# Substitutions at the interface of a nanobody and a GrpB family protein

Target, a GrpB family protein from the FCB group: MPLVQTKIIPTDTESGISLNNLKKEELGKLFPIIIKDYSDTWPDLYASEAKLLTDSFSHTEIVRIDHIGSTAIPGLKSKPTIDILLQITEQIDISKLKDIFTTLGYLINDHPENPAPHLTYVKGYTSQGFKGQAYHVHIRYGGDWDEIRFRDYLIRHEEIAKEYETLKLELAEKYPNDREAYTASKTEWIERINTLTRKQCNGAQRILDTLPV

Starting nanobody: EVQLLESGGGEVQPGGSLRLSCAASGFTFSIYSMSWYRQAPGKQREWVSTILPGGITLYAESVKGRFTISRDNAKNTLYLQMSSLRAEDTAVYYCAKYPPGSVYFGADNLDGIYWGQGTLVTVKP

All structures and binding outcomes described here were predicted by computation, and none was measured. Residues are numbered sequentially along each chain, not by an antibody scheme.

The site on the target comprised a helix carrying Tyr46, Ala47, Lys51 and Thr54, a strand from Val63 to His67, the intervening His59 and Ile62, and a second helix carrying Arg151 and Ile155. The binder's CDR2 lay against the first helix. Its CDR3 paired with the strand through backbone hydrogen bonds and also reached the second helix. Each candidate was built from, and compared with, the best design so far, termed the baseline.

## L52M

Compared with the starting design, the binder carrying L52M showed a large gain in predicted affinity. Leu52 in CDR2 had rested against target Ala47, whereas methionine reached both Ala47 and Tyr46. The longer, unbranched side chain probably fitted this hydrophobic patch of the helix more closely. Elsewhere, binder Val103 lost its packing against target Ile65. This candidate became the baseline.

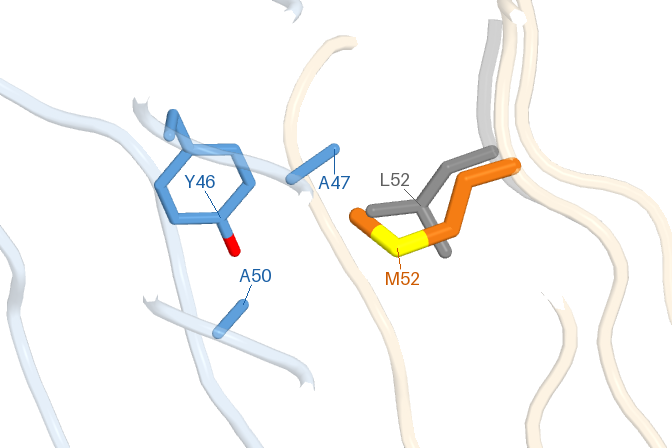
L52M beside target Tyr46, Ala47 and Ala50, with the old side chain in gray, the new one in orange and target residues in blue. These views use one predicted model apiece and draw its polar contacts as dashes; some don't hold up in repeat predictions, and the text doesn't count them.

## F105V

The F105V variant was predicted to bind more weakly than the baseline. Phe105 in CDR3 had covered target Thr54, His59 and Ile62. Valine kept the backbone hydrogen bond to target Val63 but packed only against Ile62 and Val63, which suggested that it was too short to reach His59. New contacts elsewhere, including a backbone bond from binder Gly106 to target Val63, did not compensate, and the substitution was dropped.

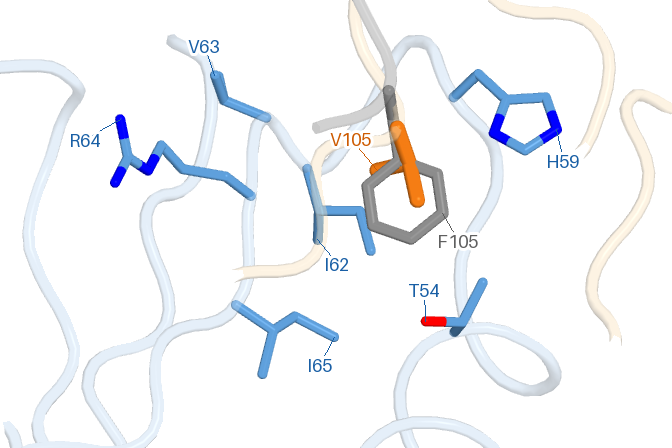
F105V with target Thr54, His59, Ile62 and Val63.

## T57F+S102D+F105L

With T57F+S102D+F105L, the modelled binder gripped the target far less well. In the baseline, the backbone of CDR2 Thr57 bonded to target Lys51. In CDR3, Ser102 bonded to target Arg64, Asp66 and Arg151, and Phe105 lay against the patch around target His59. The candidate could not be placed reliably and was discarded. Aspartate at position 102 may have been repelled by target Asp66, although the three substitutions could not be separated.

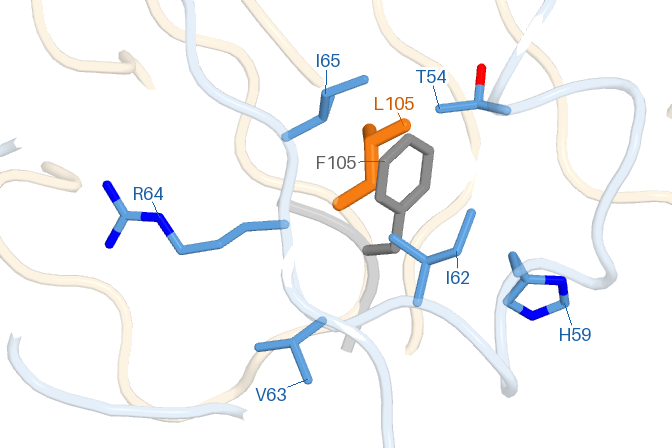
F105L laid onto the baseline pose, near target Thr54, His59 and Ile62.

## S102L+V103T+Y104W

For S102L+V103T+Y104W, binding was expected to fall sharply. This stretch of CDR3 had followed the target strand, with Ser102 in its polar site, Val103 paired with the backbone of target Ile65, and Tyr104 packed against and hydrogen-bonded to target Arg64. No dependable complex emerged for the candidate. Leucine cannot replace the hydrogen bonds of a serine hydroxyl, which was one plausible cause. The baseline was retained.

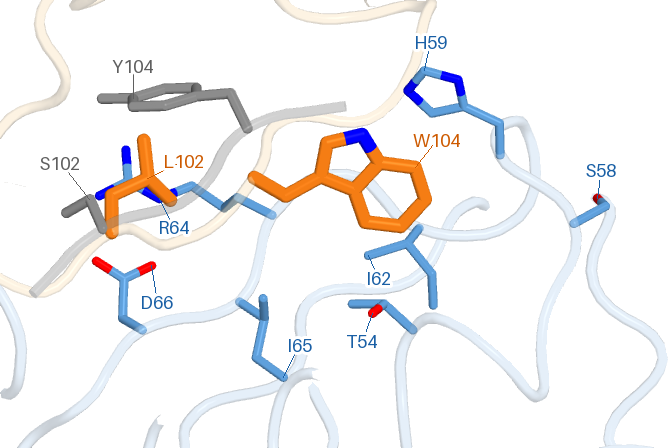
S102L and Y104W with target Arg64, Ile65 and Asp66.

## G101A+Y104F+F105Q

Introduced into the baseline, G101A+Y104F+F105Q severely impaired predicted binding. Binder Gly101, Tyr104 and Phe105 had held the target strand at His67, Arg64 and Val63, respectively. The candidate adopted a different pose, with Ala101 against target Glu180, Phe104 among target Leu19, Asn109, Val122 and Tyr125, and Gln105 making only glancing contact. Added bulk at position 101 or lost hydrophobicity at 105 may have disfavored the strand pairing. None of these substitutions was kept.

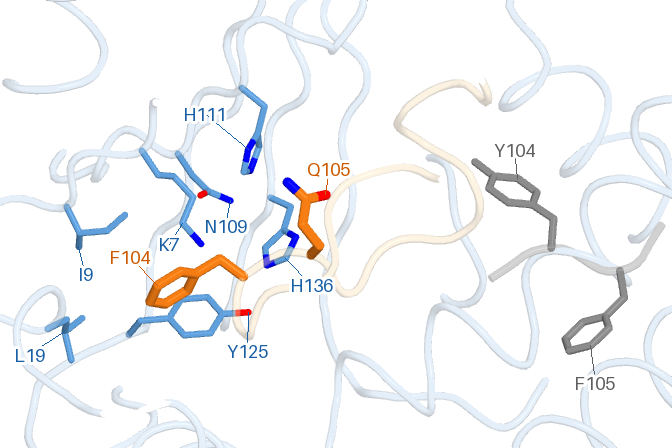
Y104F and F105Q, with the baseline binder laid onto the candidate's pose, near target Leu19, Asn109, Tyr125 and His136.

## M52L+F105V

Relative to the baseline, the binder carrying M52L+F105V showed a large loss of computed affinity. It gave up both the methionine that lay on target Tyr46 and Ala47 and the ring that covered target Thr54, His59 and Ile62, and its placement became uncertain. Because F105V alone had cost less, the result supported a contribution from Met52. The baseline stood.

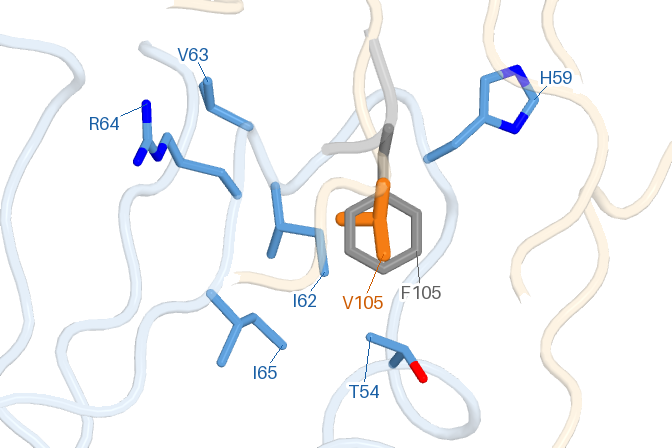
F105V near target Thr54, His59 and Ile62.

## I56V+P100L+Y104I

The I56V+P100L+Y104I variant was predicted to bind more strongly than the baseline. In CDR3, Leu100 preserved proline's backbone bond to target Arg151 and its packing against Ile155, and it also reached target Pro74. Binder Ile104 still lay against target Arg64, without the tyrosine's hydrogen bond. In CDR2, Val56 retained target Ala47 and Lys51 but no longer touched Ser48.

Binder Gly106 also gained a backbone bond to target Val63. The wider hydrophobic contact at position 100 and the extended strand pairing were plausible sources of the gain, but no substitution was isolated. All three were carried forward.

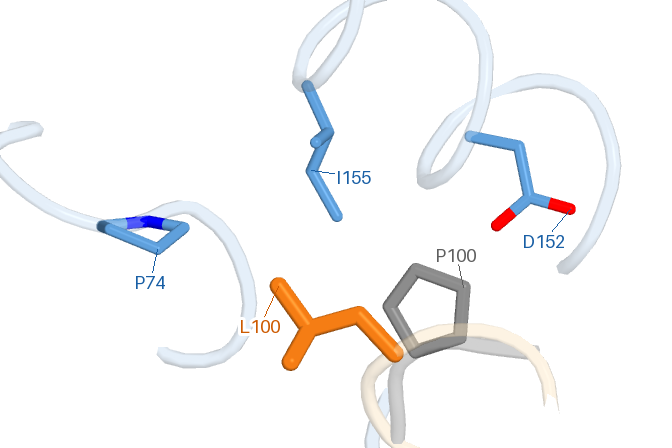
P100L with target Pro74, Asp152 and Ile155.

## P53T+F105I

With P53T+F105I, the modelled binder gripped the target better. Pro53 in CDR2 had made no consistent contact, whereas threonine hydrogen-bonded to target Asp44 and the backbone of Pro43. In CDR3, Ile105 covered less of the target than phenylalanine had, but kept the packing against His59 and Ile62 and the backbone bond to Val63. The new polar contacts may have supplied the gain while isoleucine, longer than valine, preserved the reach to His59. Both substitutions entered the baseline.

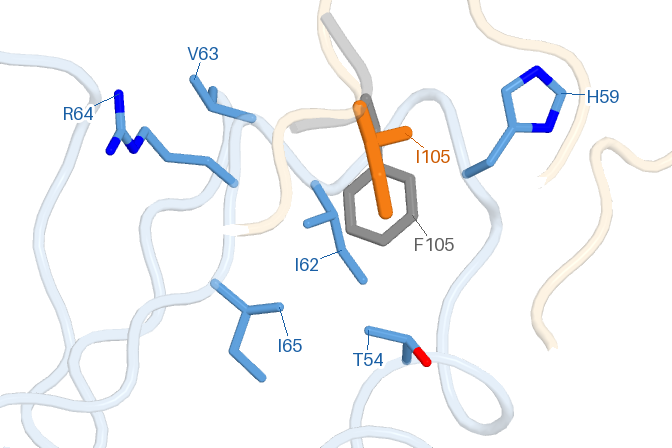
F105I with target Thr54, His59, Ile62 and Val63.

## T53V+L100P+A107S

For T53V+L100P+A107S, predicted binding fell steeply. Binder Val53, similar in shape to threonine but lacking its hydroxyl, lost the bonds to target Pro43 and Asp44 and only grazed the helix. Binder Pro100 lost the packing against target Pro74 and Ile155 and scarcely met Arg151. Position 107 in CDR3 made no lasting contact as either alanine or serine. The losses at 53 and 100 therefore seemed the likelier causes, and the candidate was set aside.

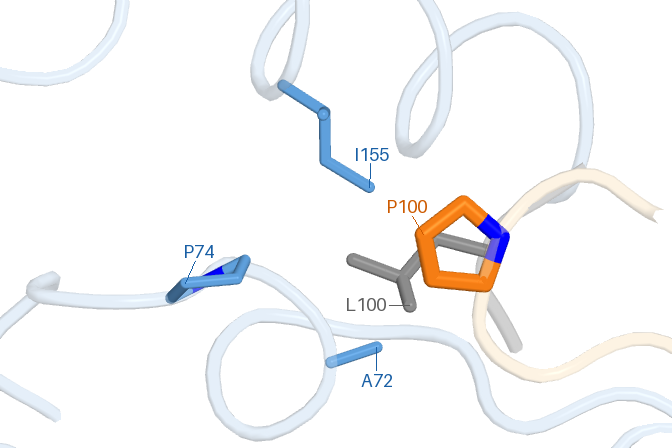
L100P with target Ala72, Pro74 and Ile155.

## L58R+S102Q

Swapped into the baseline, L58R+S102Q greatly weakened computed binding. Leu58 in CDR2 had packed against target Lys51, and binder Ser102 had bonded to target Arg64, Asp66 and Arg151. The candidate had no well-defined bound arrangement. Arginine may have brought a like charge too near Lys51, and glutamine may have been too long for the serine's site. Neither was retained.

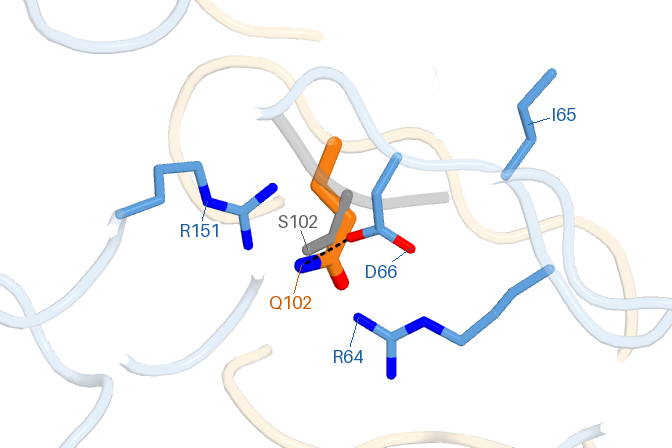
S102Q with target Arg64, Asp66 and Arg151.

## S102N

Against the baseline, the binder carrying S102N showed a large drop in predicted affinity. Asparagine kept the serine's hydrogen bond to target Arg64 but lost those to Asp66 and Arg151. The pose shifted, breaking the contacts of binder Thr53, Leu100 and Gly101 with target Asp44, Pro74 and His67, respectively. This single substitution indicated that polarity was not sufficient at position 102, probably because the site had little room for a longer side chain. Serine was kept.

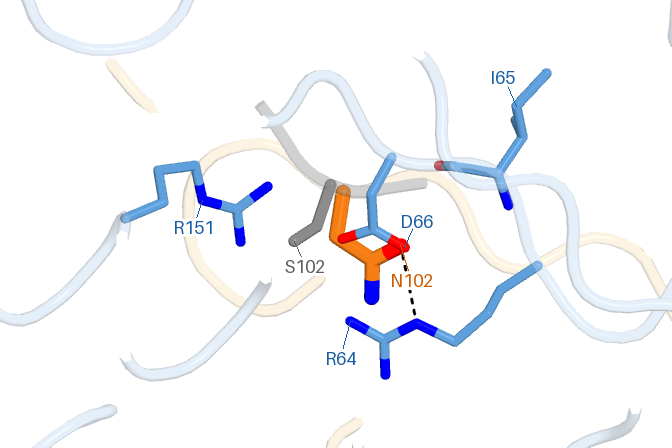
S102N with target Arg64, Asp66 and Arg151.

## L100F+G101Y+S102R

The L100F+G101Y+S102R variant was expected to bind far more weakly than the baseline. Binder Leu100 had rested on target Pro74 and Ile155, the Gly101 backbone had bonded to target His67 and Arg151, and Ser102 had occupied the adjoining polar site. No trustworthy pose was obtained. Three bulky side chains probably crowded this closely fitted segment, and the new arginine may have been repelled by target Arg64 and Arg151. The candidate was discarded.

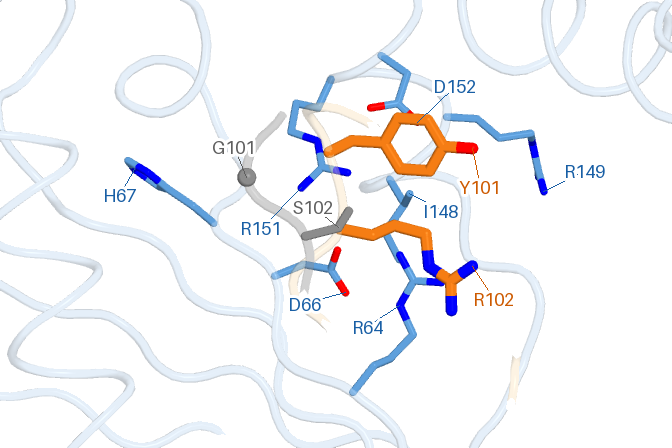
S102R and G101Y laid onto the baseline pose, near target Arg64, Asp66, His67 and Arg151.

## I104W

With I104W, the modelled binder gripped the target about as well as before. Tryptophan lay against target Arg64, as isoleucine had. Contacts appeared elsewhere, from binder Gly54, Ile105 and Gly106 to target Asp44, Thr54 and Ile62, respectively, and it was unclear why they brought no benefit. Position 104 seemed to accept either aliphatic or aromatic bulk along the arginine side chain. The baseline kept isoleucine.

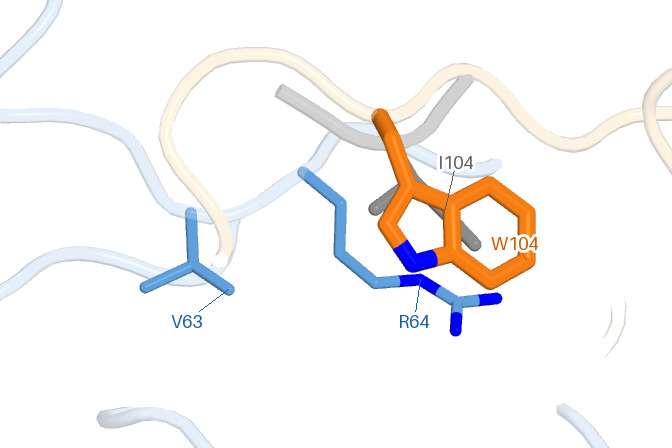
I104W with target Val63 and Arg64.

## S102T

For S102T, binding was predicted to hold. Threonine kept the serine's hydrogen bonds to target Asp66 and Arg151, lost the one to Arg64, and added packing against Asp66. Asparagine had shown the opposite bonding pattern and fared much worse. The comparison suggested that a compact hydroxyl side chain bridging Asp66 and Arg151 mattered more than the bond to Arg64. With no gain from threonine, serine remained.

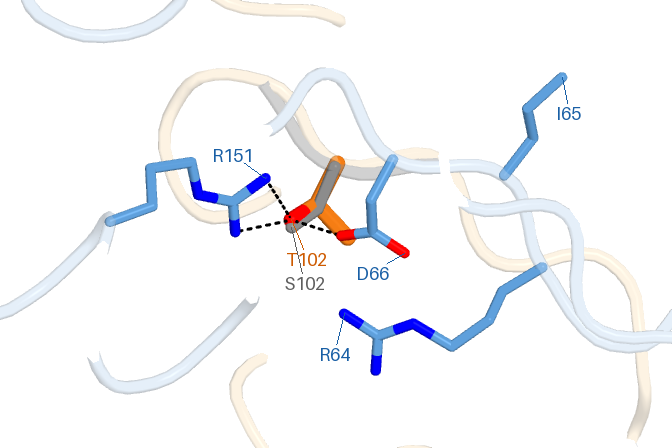
S102T with target Arg64, Asp66 and Arg151.

## T57S

Placed in the baseline, T57S left computed binding essentially unchanged. This CDR2 residue bonded to target Lys51 through its backbone both before and after, which probably explained why removing a side-chain methyl group had so little effect. The substitution was not adopted.

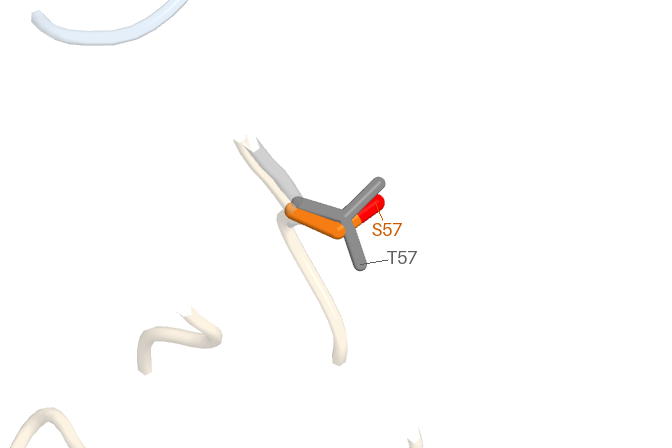
T57S, with no target residue near enough to be drawn.

## L58F

Compared with the baseline, the binder carrying L58F showed a large loss of predicted affinity. Leu58 in CDR2 had lain against target Lys51, and with phenylalanine the binder could not be positioned with confidence. A rigid aromatic ring may have fitted poorly against the helix, although there were no new contacts from which to confirm this. Leucine was retained.

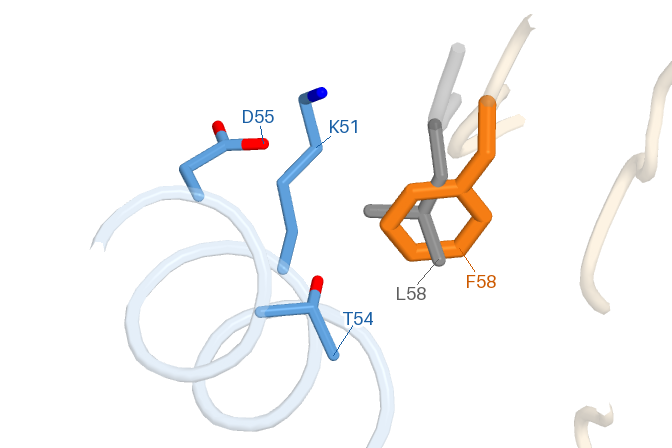
L58F with target Lys51, Thr54 and Asp55.

## The resulting design and the preferences of the site

The best design carried L52M+P53T+I56V+P100L+Y104I+F105I. Its interface was modelled with confidence, and it was predicted to bind far better than the starting nanobody.

Its sequence was: EVQLLESGGGEVQPGGSLRLSCAASGFTFSIYSMSWYRQAPGKQREWVSTIMTGGVTLYAESVKGRFTISRDNAKNTLYLQMSSLRAEDTAVYYCAKYPLGSVIIGADNLDGIYWGQGTLVTVKP

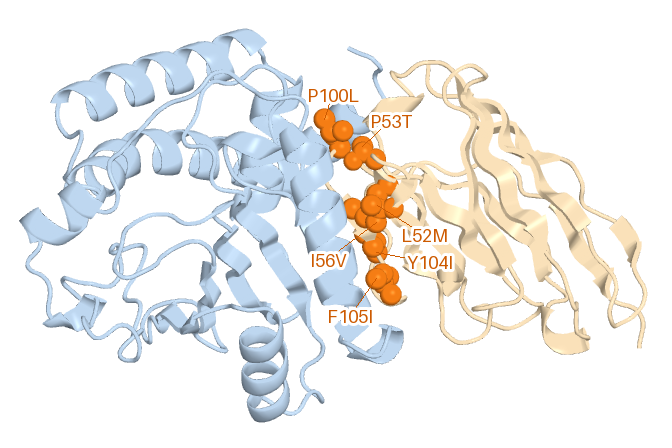
The whole complex, with the target in pale blue, the binder in pale orange and side chains that differ from the start as orange spheres.

The predictions favored a CDR3 that paired with the target strand from Val63 to His67 through the backbones of binder residues 101, 103, 105 and 106. The clearest side-chain preference was at position 102, where serine or threonine bridged target Asp66 and Arg151. Hydrophobic residues flanked the pairing: leucine at 100 against target Pro74 and Ile155, and isoleucine or phenylalanine at 105 against target His59 and Ile62. Position 104 tolerated varied large side chains over target Arg64.

In CDR2, the predictions favored methionine at 52 against target Tyr46, Ala47 and Ala50, and leucine at 58 against target Lys51. Threonine at 53 added hydrogen bonds to target Pro43 and Asp44, although its benefit, like that of Leu100, was seen only in combination. Position 56 accommodated valine or isoleucine, and position 57 threonine or serine.

The predictions argued most directly against asparagine at binder position 102, phenylalanine at 58 and valine at 105. On the weaker evidence of combined substitutions, they also disfavored charged or bulky residues at 102, arginine at 58 and replacement of Gly101.